Q: The target is a DUF2384 domain-containing protein from Pseudomonas: MDAVDLPRMSVPALMEYLRAADGVSVSLERYLQVFAMHPETLAARAGVTCRELSHTPESAPVQAFIRDALRVVLMLAESGSSLDRVIFCFRNEPLPAFDYRTAEELVSAGKTDHVLQFIESWLAGAQG

The starting design is a nanobody: QVQLQESGGGVVGPGGSLRLACAFSGRTSLIAEMAWFRQTPGEERDFVAAIKIYNGRTSYGDFVEGRFTITRDNAKNTVNLQMNFLKPEDTADYYCAAKDYVDFGDDFDYWGQGTQVTVSS

Structure prediction before any mutation:
């Protein structure tokens, strides 16, 4: 069974796919798959050790990073771009307004609201 | 952030009807579910109704007994609560609440200021 077809996947389908077995947390395994991310990188982004990540993926710092990353992705998806393109941009697009850091790096640094404000301004300009 | 504003509260006789509305604005793409709760002074909030924004699925508190209907209007970013056959025990402050897409827990993340419904003879 093919698990994920990001170019054709809707936001509700993605969020349901990411739901962990406990019903309340985001699945680390599925997040890593969807974002094409090594566990070591996510541990660094969330500010935990790899051991902490392996043993308690539902911990507050891991889940806070993942949820904020998803909020940025969901806002970027308002552009109408497919989820694969949105996730690629989230992880890789250097942002001149933020000293060429990516949105992922900014979320890791606790600047999620600044990124969301930037996306809101960008979306408003794209409409006009 | 998401802002919620309730309207439609008021005074009505027993057996009457009211239609509450909740307008939501701001980062609305982040909202997965909307709900109504009610509260009388000194008591805990009671769940009234909820609706999932993306598919329209609804749920209701047991005391509703088919008298209330929650609906959505995605074009207006509003959720409505049609309340029929109102009883004096329905008197309460009614609150709109919203749940973030990324929060799979039971708690609602955003709350309105409330609107008073009074059912009196």
């Amino acid at each position: 069974m093919d698990a994920v077809d990001l170019p054709r996947m809707s936001v509700p389908a993605l969020m349901e796919y990411l739901r962990a077995a406990d019903g309340v947390s985001v699945s680390l395994e599925r997040y890593l798959q969807v974002f094409a991310m090594h566990p070591e990188t996510l541990a660094a982004r969330a500010g935990v050790t790899c051991r902490e990540l392996s043993h308690t993926p539902e911990s507050a710092p891991v889940q806070a990073f993942i949820r904020d990353a998803l909020r940025v992705v969901l806002m970027l998806a308002e552009s109408g771009s497919s989820l694969d393109r949105v996730i690629f941009c989230f992880r890789n697009e250097p942002l001149p307004a933020f000293d060429y850091r990516t949105a992922e790096e900014l979320v890791s640094a606790g600047k999620t609201d600044h990124v969301l404000q930037f996306i809101e301004s960008w979306l408003a300009g794209a409409q006009g | 952030q998401v802002q919620l504003q309730e309207s439609g509260g008021g005074v009505v006789g027993p057996g009457g009807s009211l239609r509450l509305a909740c307008a939501f604005s701001g980062r609305t793409s982040l909202i997965a579910e909307m709900a109504w709760f009610r509260q009388t002074p000194g008591e805990e909030r009671d769940f009234v109704a909820a609706i999932k924004i993306y598919n329209g699925r609804t749920s209701y508190g047991d005391f509703v007994e088919g008298r209330f209907t929650i609906t959505r209007d995605n074009a207006k970013n509003t959720v409505n609560l049609q309340m029929n056959f109102l009883k004096p025990e329905d008197t309460a402050d009614y609150y709109c609440a919203a749940k973030d897409y990324v929060d799979f827990g039971d708690d609602f993340d955003y709350w309105g200021q409330g609107t008073q419904v009074t059912v009196s003879s």

How does it sit on the target?

A: All structures and binding outcomes here come from computed models rather than measurements. Numbering runs sequentially along each chain, without an antibody scheme.

In the binder's first loop, CDR1, Arg27 forms salt bridges with target Asp113 and Glu120, Ser29 hydrogen-bonds to target Glu78, and Leu30 lies against target Arg71, Leu74 and Met75. From CDR2, Tyr54 rests on target Pro12. In CDR3, Asp100 pairs with target Arg71, while binder Tyr101, Val102 and Phe104 gather around target Met15.

Q: The first mutant changes the binder's phenylalanine 104 to serine and glycine 105 to aspartate. What happens?

A: It is expected to be a much weaker binder. Phe104 covers target Met15, Leu18, Arg19 and the loop from Val24 to Val26, while Gly105 only grazes target Val24. The mutant cannot be placed reliably, so its contacts are unknown. Losing a large nonpolar side chain is a plausible cause, though the added charge may contribute.

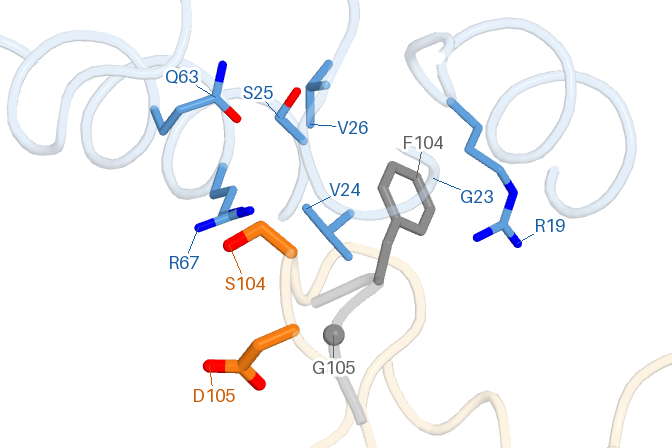
Phenylalanine 104 to serine and glycine 105 to aspartate, overlaid on the earlier pose, with old side chains gray, new ones orange and target residues, including Arg19 and Val24, blue. Only one of the repeated predictions is pictured each time, with dashes for its possible hydrogen bonds; the text counts only contacts that most of the models share.

Q: What about phenylalanine 104 to asparagine alone?

A: That is predicted to destabilize the complex greatly, again leaving no dependable pose. This swap isolates the position, and suggests that a polar amide cannot replace the ring against the target's methionine and valines.

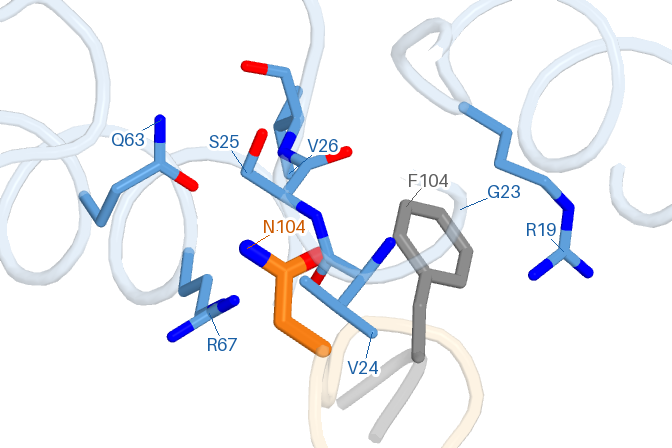
Phenylalanine 104 to asparagine, overlaid on the earlier pose near target Arg19, Val24 and Val26.

Q: And leucine 30 to isoleucine?

A: The calculation disfavors it. Leucine fits against target Arg71, Leu74 and Met75, whereas isoleucine only brushes the first two. Both are nonpolar and equal in size, so shape probably matters: isoleucine branches closer to the backbone.

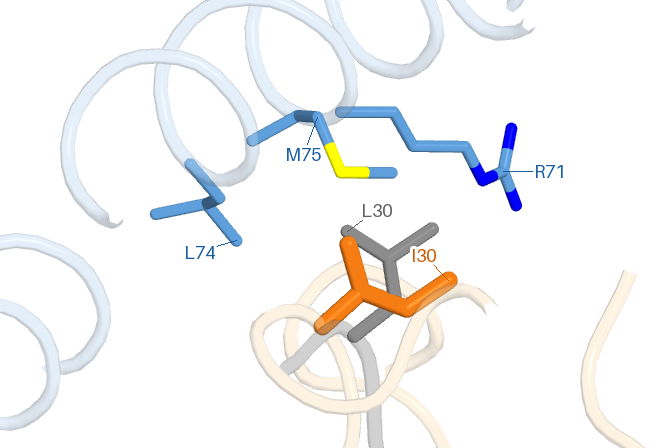
Leucine 30 to isoleucine, beside target Arg71, Leu74 and Met75.

Q: How does valine 102 to aspartate fare?

A: It is expected to reduce affinity sharply. Valine nestles among target Met15, Arg67, Leu70 and Arg71, with a backbone hydrogen bond to Arg67. The mutant has no trustworthy placement. Despite the nearby arginines, burying a charge in this partly nonpolar site is probably costly.

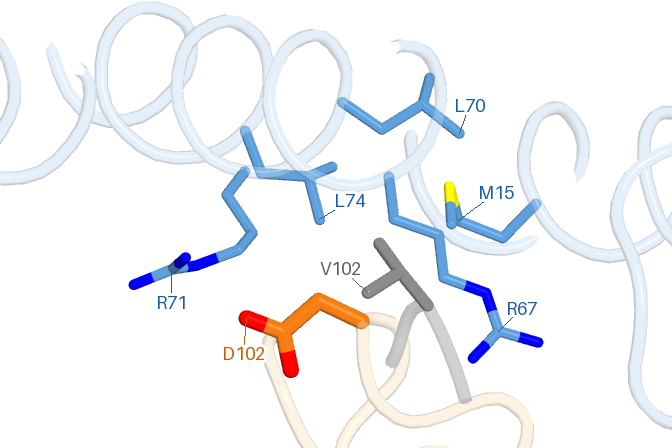
Valine 102 to aspartate, among target Met15, Arg67, Leu70 and Arg71.

Q: What comes of aspartate 103 to asparagine with phenylalanine 104 to leucine?

A: The pair is favored by the calculation and becomes the running best. Leu104 keeps the ring's contacts with target Met15, Arg19, Val24 and Val26, gives up Leu18 and Ser25, and adds a backbone hydrogen bond to Arg19. Binder residue 103 makes no lasting contact in either form.

Elsewhere, the hydrogen bonds from binder Ser29 and Val102 disappear, and Leu30 leaves target Leu74. Leucine seems to suit the nonpolar patch, but neither swap can be credited alone.

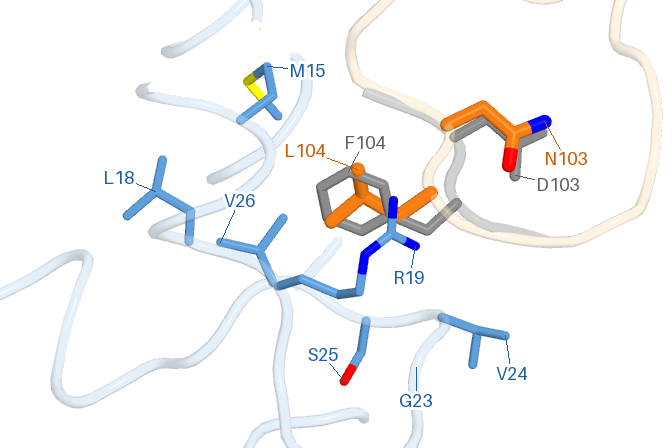
Phenylalanine 104 to leucine and aspartate 103 to asparagine, with target Met15, Arg19, Val24 and Val26.

Q: From there, what about tyrosine 54 to serine with leucine 104 to phenylalanine?

A: This mutant is expected to be a weaker binder. Phenylalanine recovers its broader footprint, and several other contacts return, including the bond from binder Val102 to target Arg67. Serine, however, hardly reaches target Pro12, where tyrosine rests. Aromatic rings often stack well on proline, so that loss may matter, although the two swaps are not separated here.

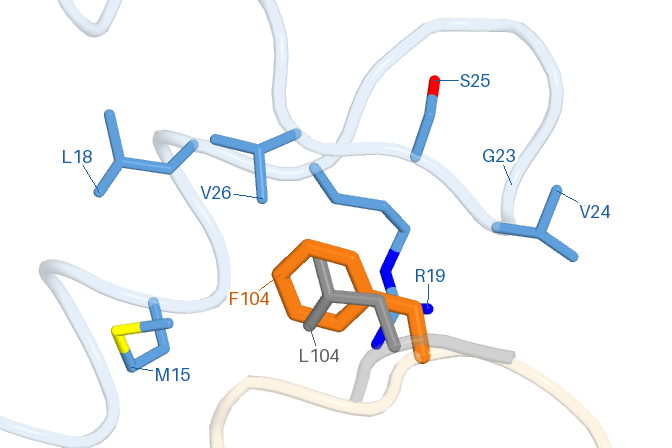
Leucine 104 to phenylalanine, against target Met15, Leu18, Arg19 and Val24.

Q: And serine 29 to alanine with arginine 57 to valine?

A: Together they are expected to enhance affinity, and both join the running best. Alanine lies against target Glu78 just as serine does, whose hydrogen bond is already gone. Binder position 57 has no persistent contact before or after, and Arg27 loses a contact with target Met75. The contacts do not explain this gain.

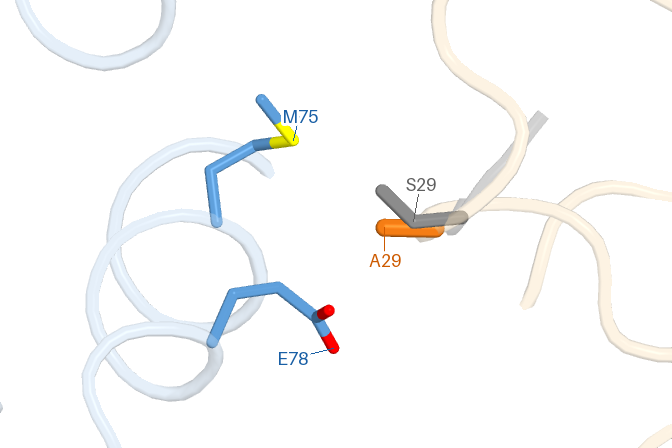
Serine 29 to alanine, near target Met75 and Glu78.

Q: What does arginine 27 to serine do?

A: It is predicted to destabilize the complex. Arginine bridges to target Asp113 and Glu120 and leans on Leu116. Serine hydrogen-bonds to that glutamate through both backbone and side chain, but this apparently cannot replace the charge pairing and longer reach.

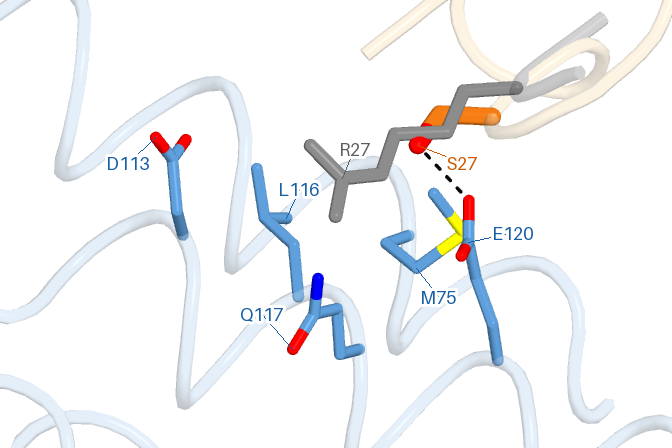
Arginine 27 to serine, facing target Asp113, Leu116 and Glu120.

Q: How about arginine 27 to lysine with valine 102 to phenylalanine?

A: The calculation strongly disfavors the pair. No reliable pose emerges, so it is unclear whether lysine, still positive, keeps the salt bridges. Phenylalanine may be too bulky for valine's place beside target Arg67, Leu70 and Arg71, but either swap could be responsible.

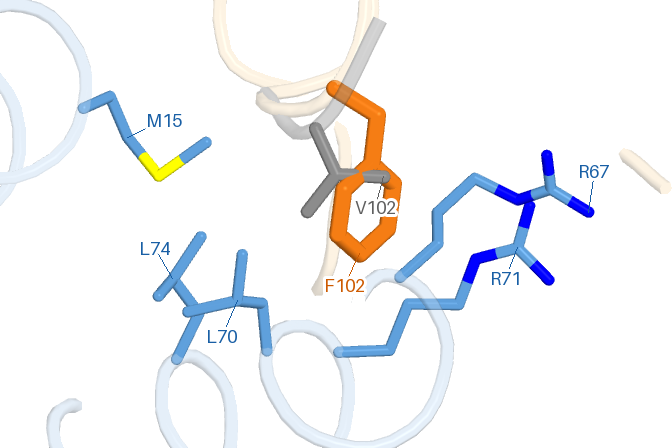
Valine 102 to phenylalanine, among target Met15, Arg67, Leu70 and Arg71.

Q: What is predicted for leucine 104 to asparagine?

A: A much weaker binder is expected. Asparagine hydrogen-bonds to target Arg19 and the backbone of Val24, but loses leucine's packing against target Met15 and Val26. As with the earlier asparagine mutant, the likely lesson is that this patch needs nonpolar coverage, even when hydrogen bonds are available.

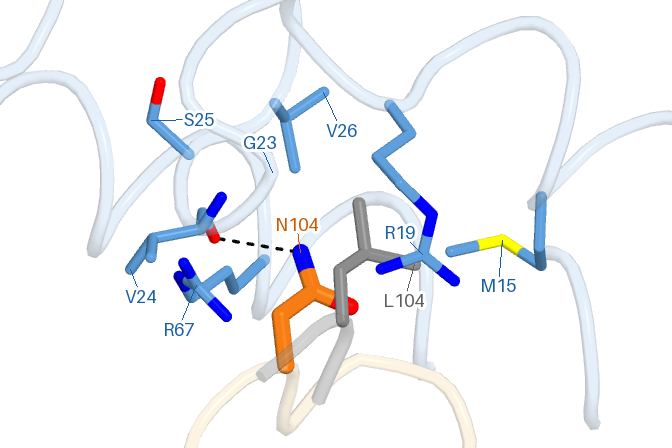
Leucine 104 to asparagine, beside target Met15, Arg19, Val24 and Val26.

Q: And isoleucine 53 to tryptophan with leucine 104 to phenylalanine?

A: Predicted affinity is essentially unchanged, so the running best stays. Neither side chain at binder position 53 holds a contact with the target. Phenylalanine adds target Leu18 and Ser25 but lacks the backbone bond to Arg19. Both nonpolar residues appear workable at 104, although the tryptophan could mask a difference.

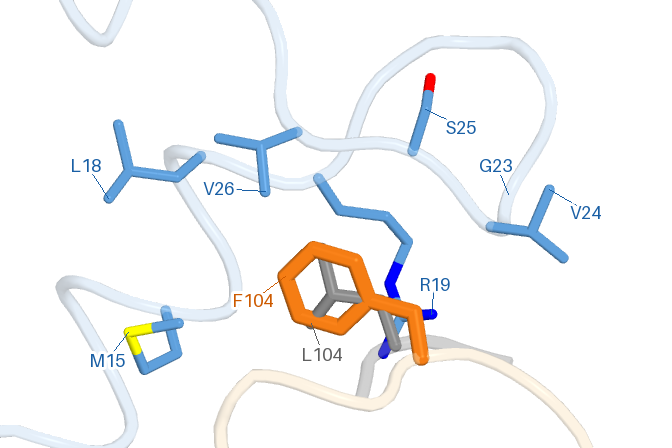
Leucine 104 to phenylalanine, with target Met15, Leu18, Arg19 and Ser25.

Q: What follows from arginine 27 to valine with tyrosine 54 to lysine?

A: These swaps are expected to reduce affinity greatly. Valine touches target Met75 and Leu116 but cannot form arginine's salt bridges. Lysine does not keep tyrosine's hold on target Pro12, and binder Tyr101 loses that proline too. Disturbing two separate parts of the interface may explain the size of the drop.

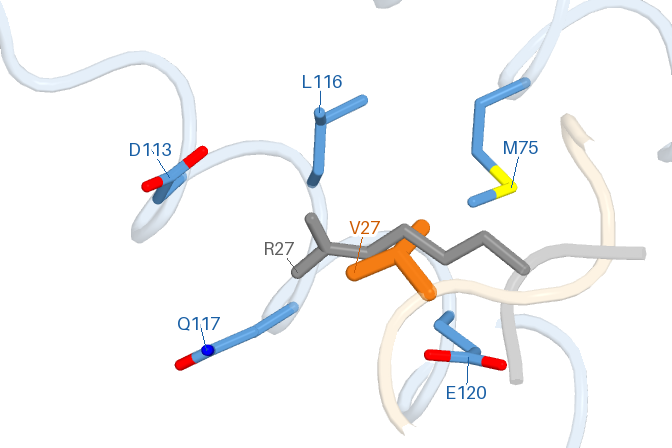
Arginine 27 to valine, near target Met75, Asp113, Leu116 and Glu120.

Q: How does tyrosine 101 to methionine compare?

A: It is disfavored by the calculation. Tyrosine spans target Val11, Pro12 and Leu74, while methionine retains only Leu74. Binder Arg27 and Leu30 pick up contacts, but these seem not to make up for the broad ring.

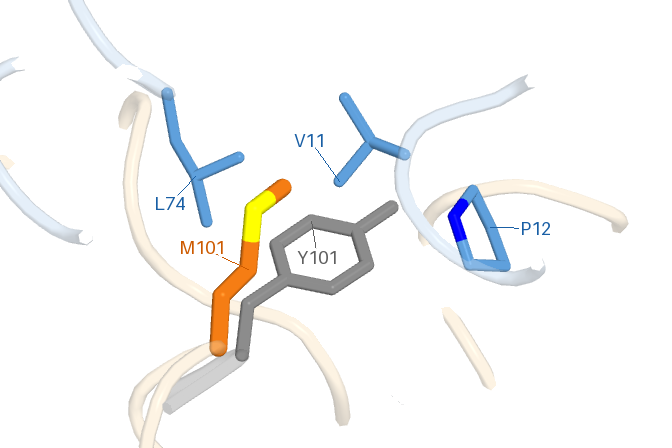
Tyrosine 101 to methionine, beside target Val11, Pro12 and Leu74.

Q: What about valine 102 to alanine with glycine 105 to aspartate?

A: They are predicted to destabilize the complex severely. Alanine still meets target Arg67 and Arg71 but no longer reaches Met15 or Leu70. Aspartate presses against target Val24, which glycine only skims, and binder Tyr101 slips off target Pro12. An underfilled site and a charge beside a nonpolar residue could both contribute.

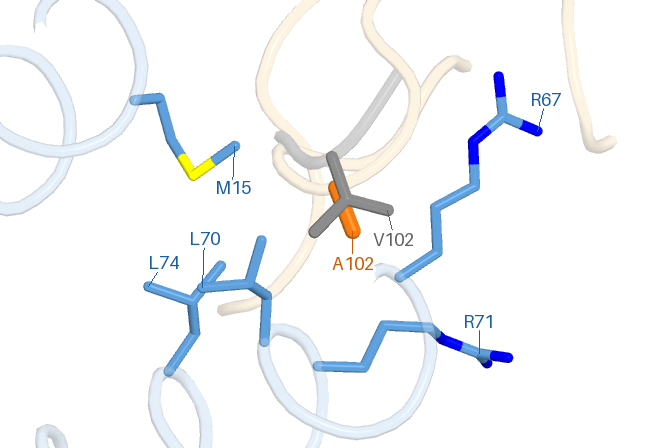
Valine 102 to alanine, among target Met15, Arg67, Leu70 and Arg71.

Q: And leucine 30 to valine?

A: That mutant is expected to be a weaker binder. In the running best, leucine touches target Arg71 and Met75, while the shorter valine keeps only Met75. Together with the isoleucine result, this suggests that leucine's reach and branching matter.

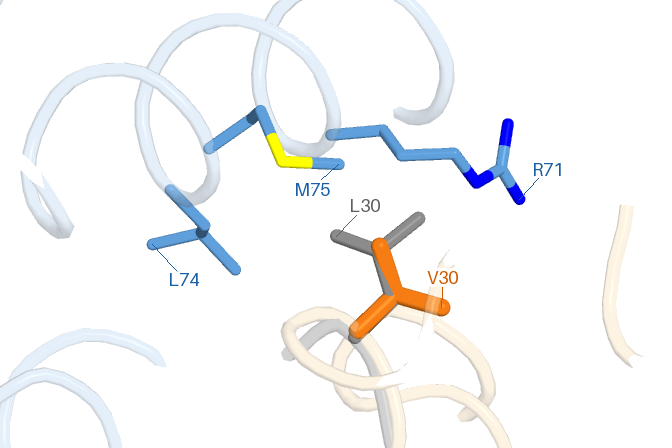
Leucine 30 to valine, facing target Arg71, Leu74 and Met75.

Q: What does aspartate 100 to glutamate do?

A: It is predicted to stabilize the complex and enters the running best. Both acids form a salt bridge with target Arg71, and binder Val102 loses its contact with target Met15. Glutamate's extra methylene may let the charges meet with less strain, though the contacts alone do not show why it helps.

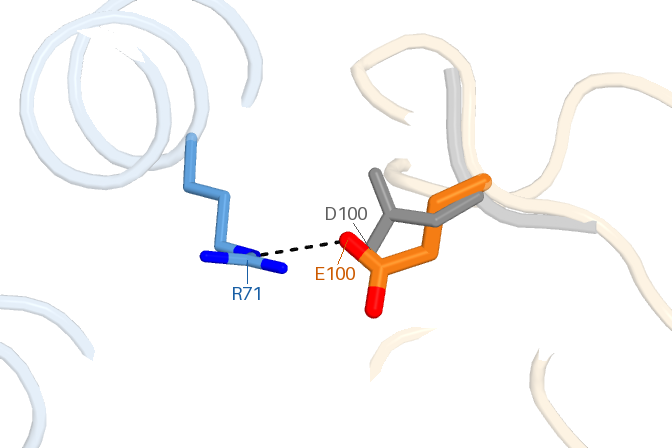
Aspartate 100 to glutamate, beside target Arg71.

Q: How about leucine 30 to asparagine with tyrosine 54 to serine?

A: The combination is expected to reduce affinity. Asparagine only grazes target Arg71, Leu74 and Met75, and serine makes scant contact with target Pro12. Each swap replaces a packed side chain with a more polar, loosely fitting one, so both may share the cost.

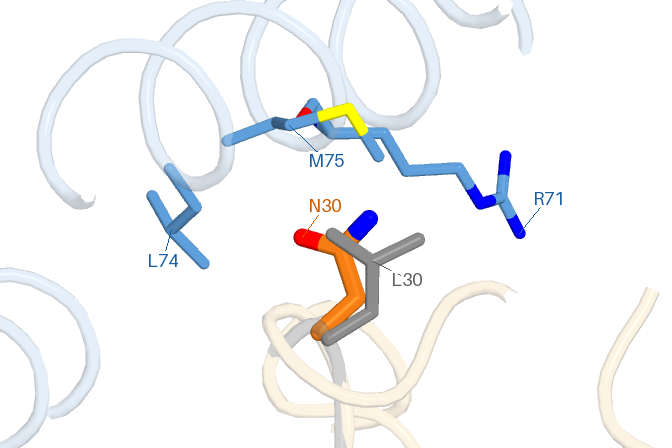
Leucine 30 to asparagine, near target Arg71, Leu74 and Met75.

Q: Which design comes out best overall?

A: The one carrying serine 29 to alanine, arginine 57 to valine, aspartate 100 to glutamate, aspartate 103 to asparagine and phenylalanine 104 to leucine. It is expected to be a much stronger binder than the start, and its interface is modeled with confidence.

Its sequence is: QVQLQESGGGVVGPGGSLRLACAFSGRTALIAEMAWFRQTPGEERDFVAAIKIYNGVTSYGDFVEGRFTITRDNAKNTVNLQMNFLKPEDTADYYCAAKEYVNLGDDFDYWGQGTQVTVSS

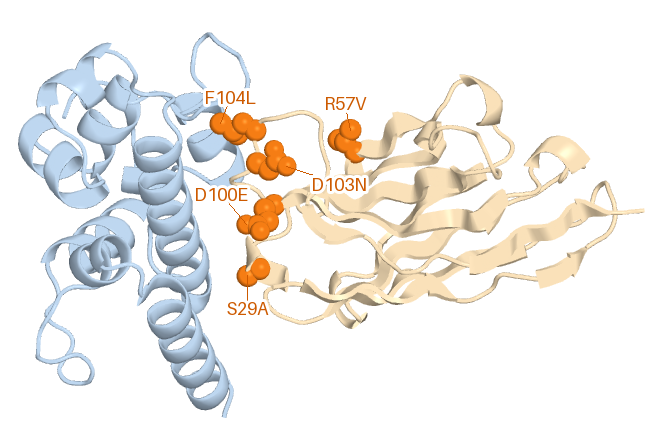
The whole final complex, with the target pale blue, the binder pale orange and side chains that differ from the start as orange spheres.

Q: So what does this target want from a binder?

A: The predictions favor closely fitted nonpolar contacts supported by salt bridges. In the binder's CDR3, that means tyrosine at 101 over target Val11 and Pro12, valine at 102 beside target Leu70, and leucine or phenylalanine at 104 against target Met15, Val24 and Val26. They also favor leucine at binder position 30 and probably tyrosine at 54, which is only ever changed alongside another residue.

For charge pairing, they favor binder Arg27 facing target Asp113 and Glu120, and an acid at binder position 100, preferably glutamate, facing target Arg71.

They disfavor small polar residues at binder position 104, a negative charge at 102, branching near the backbone at 30, and loss of the arginine at 27 or the ring at 101. Changing the size of residue 102 also looks risky, though that evidence comes from paired swaps.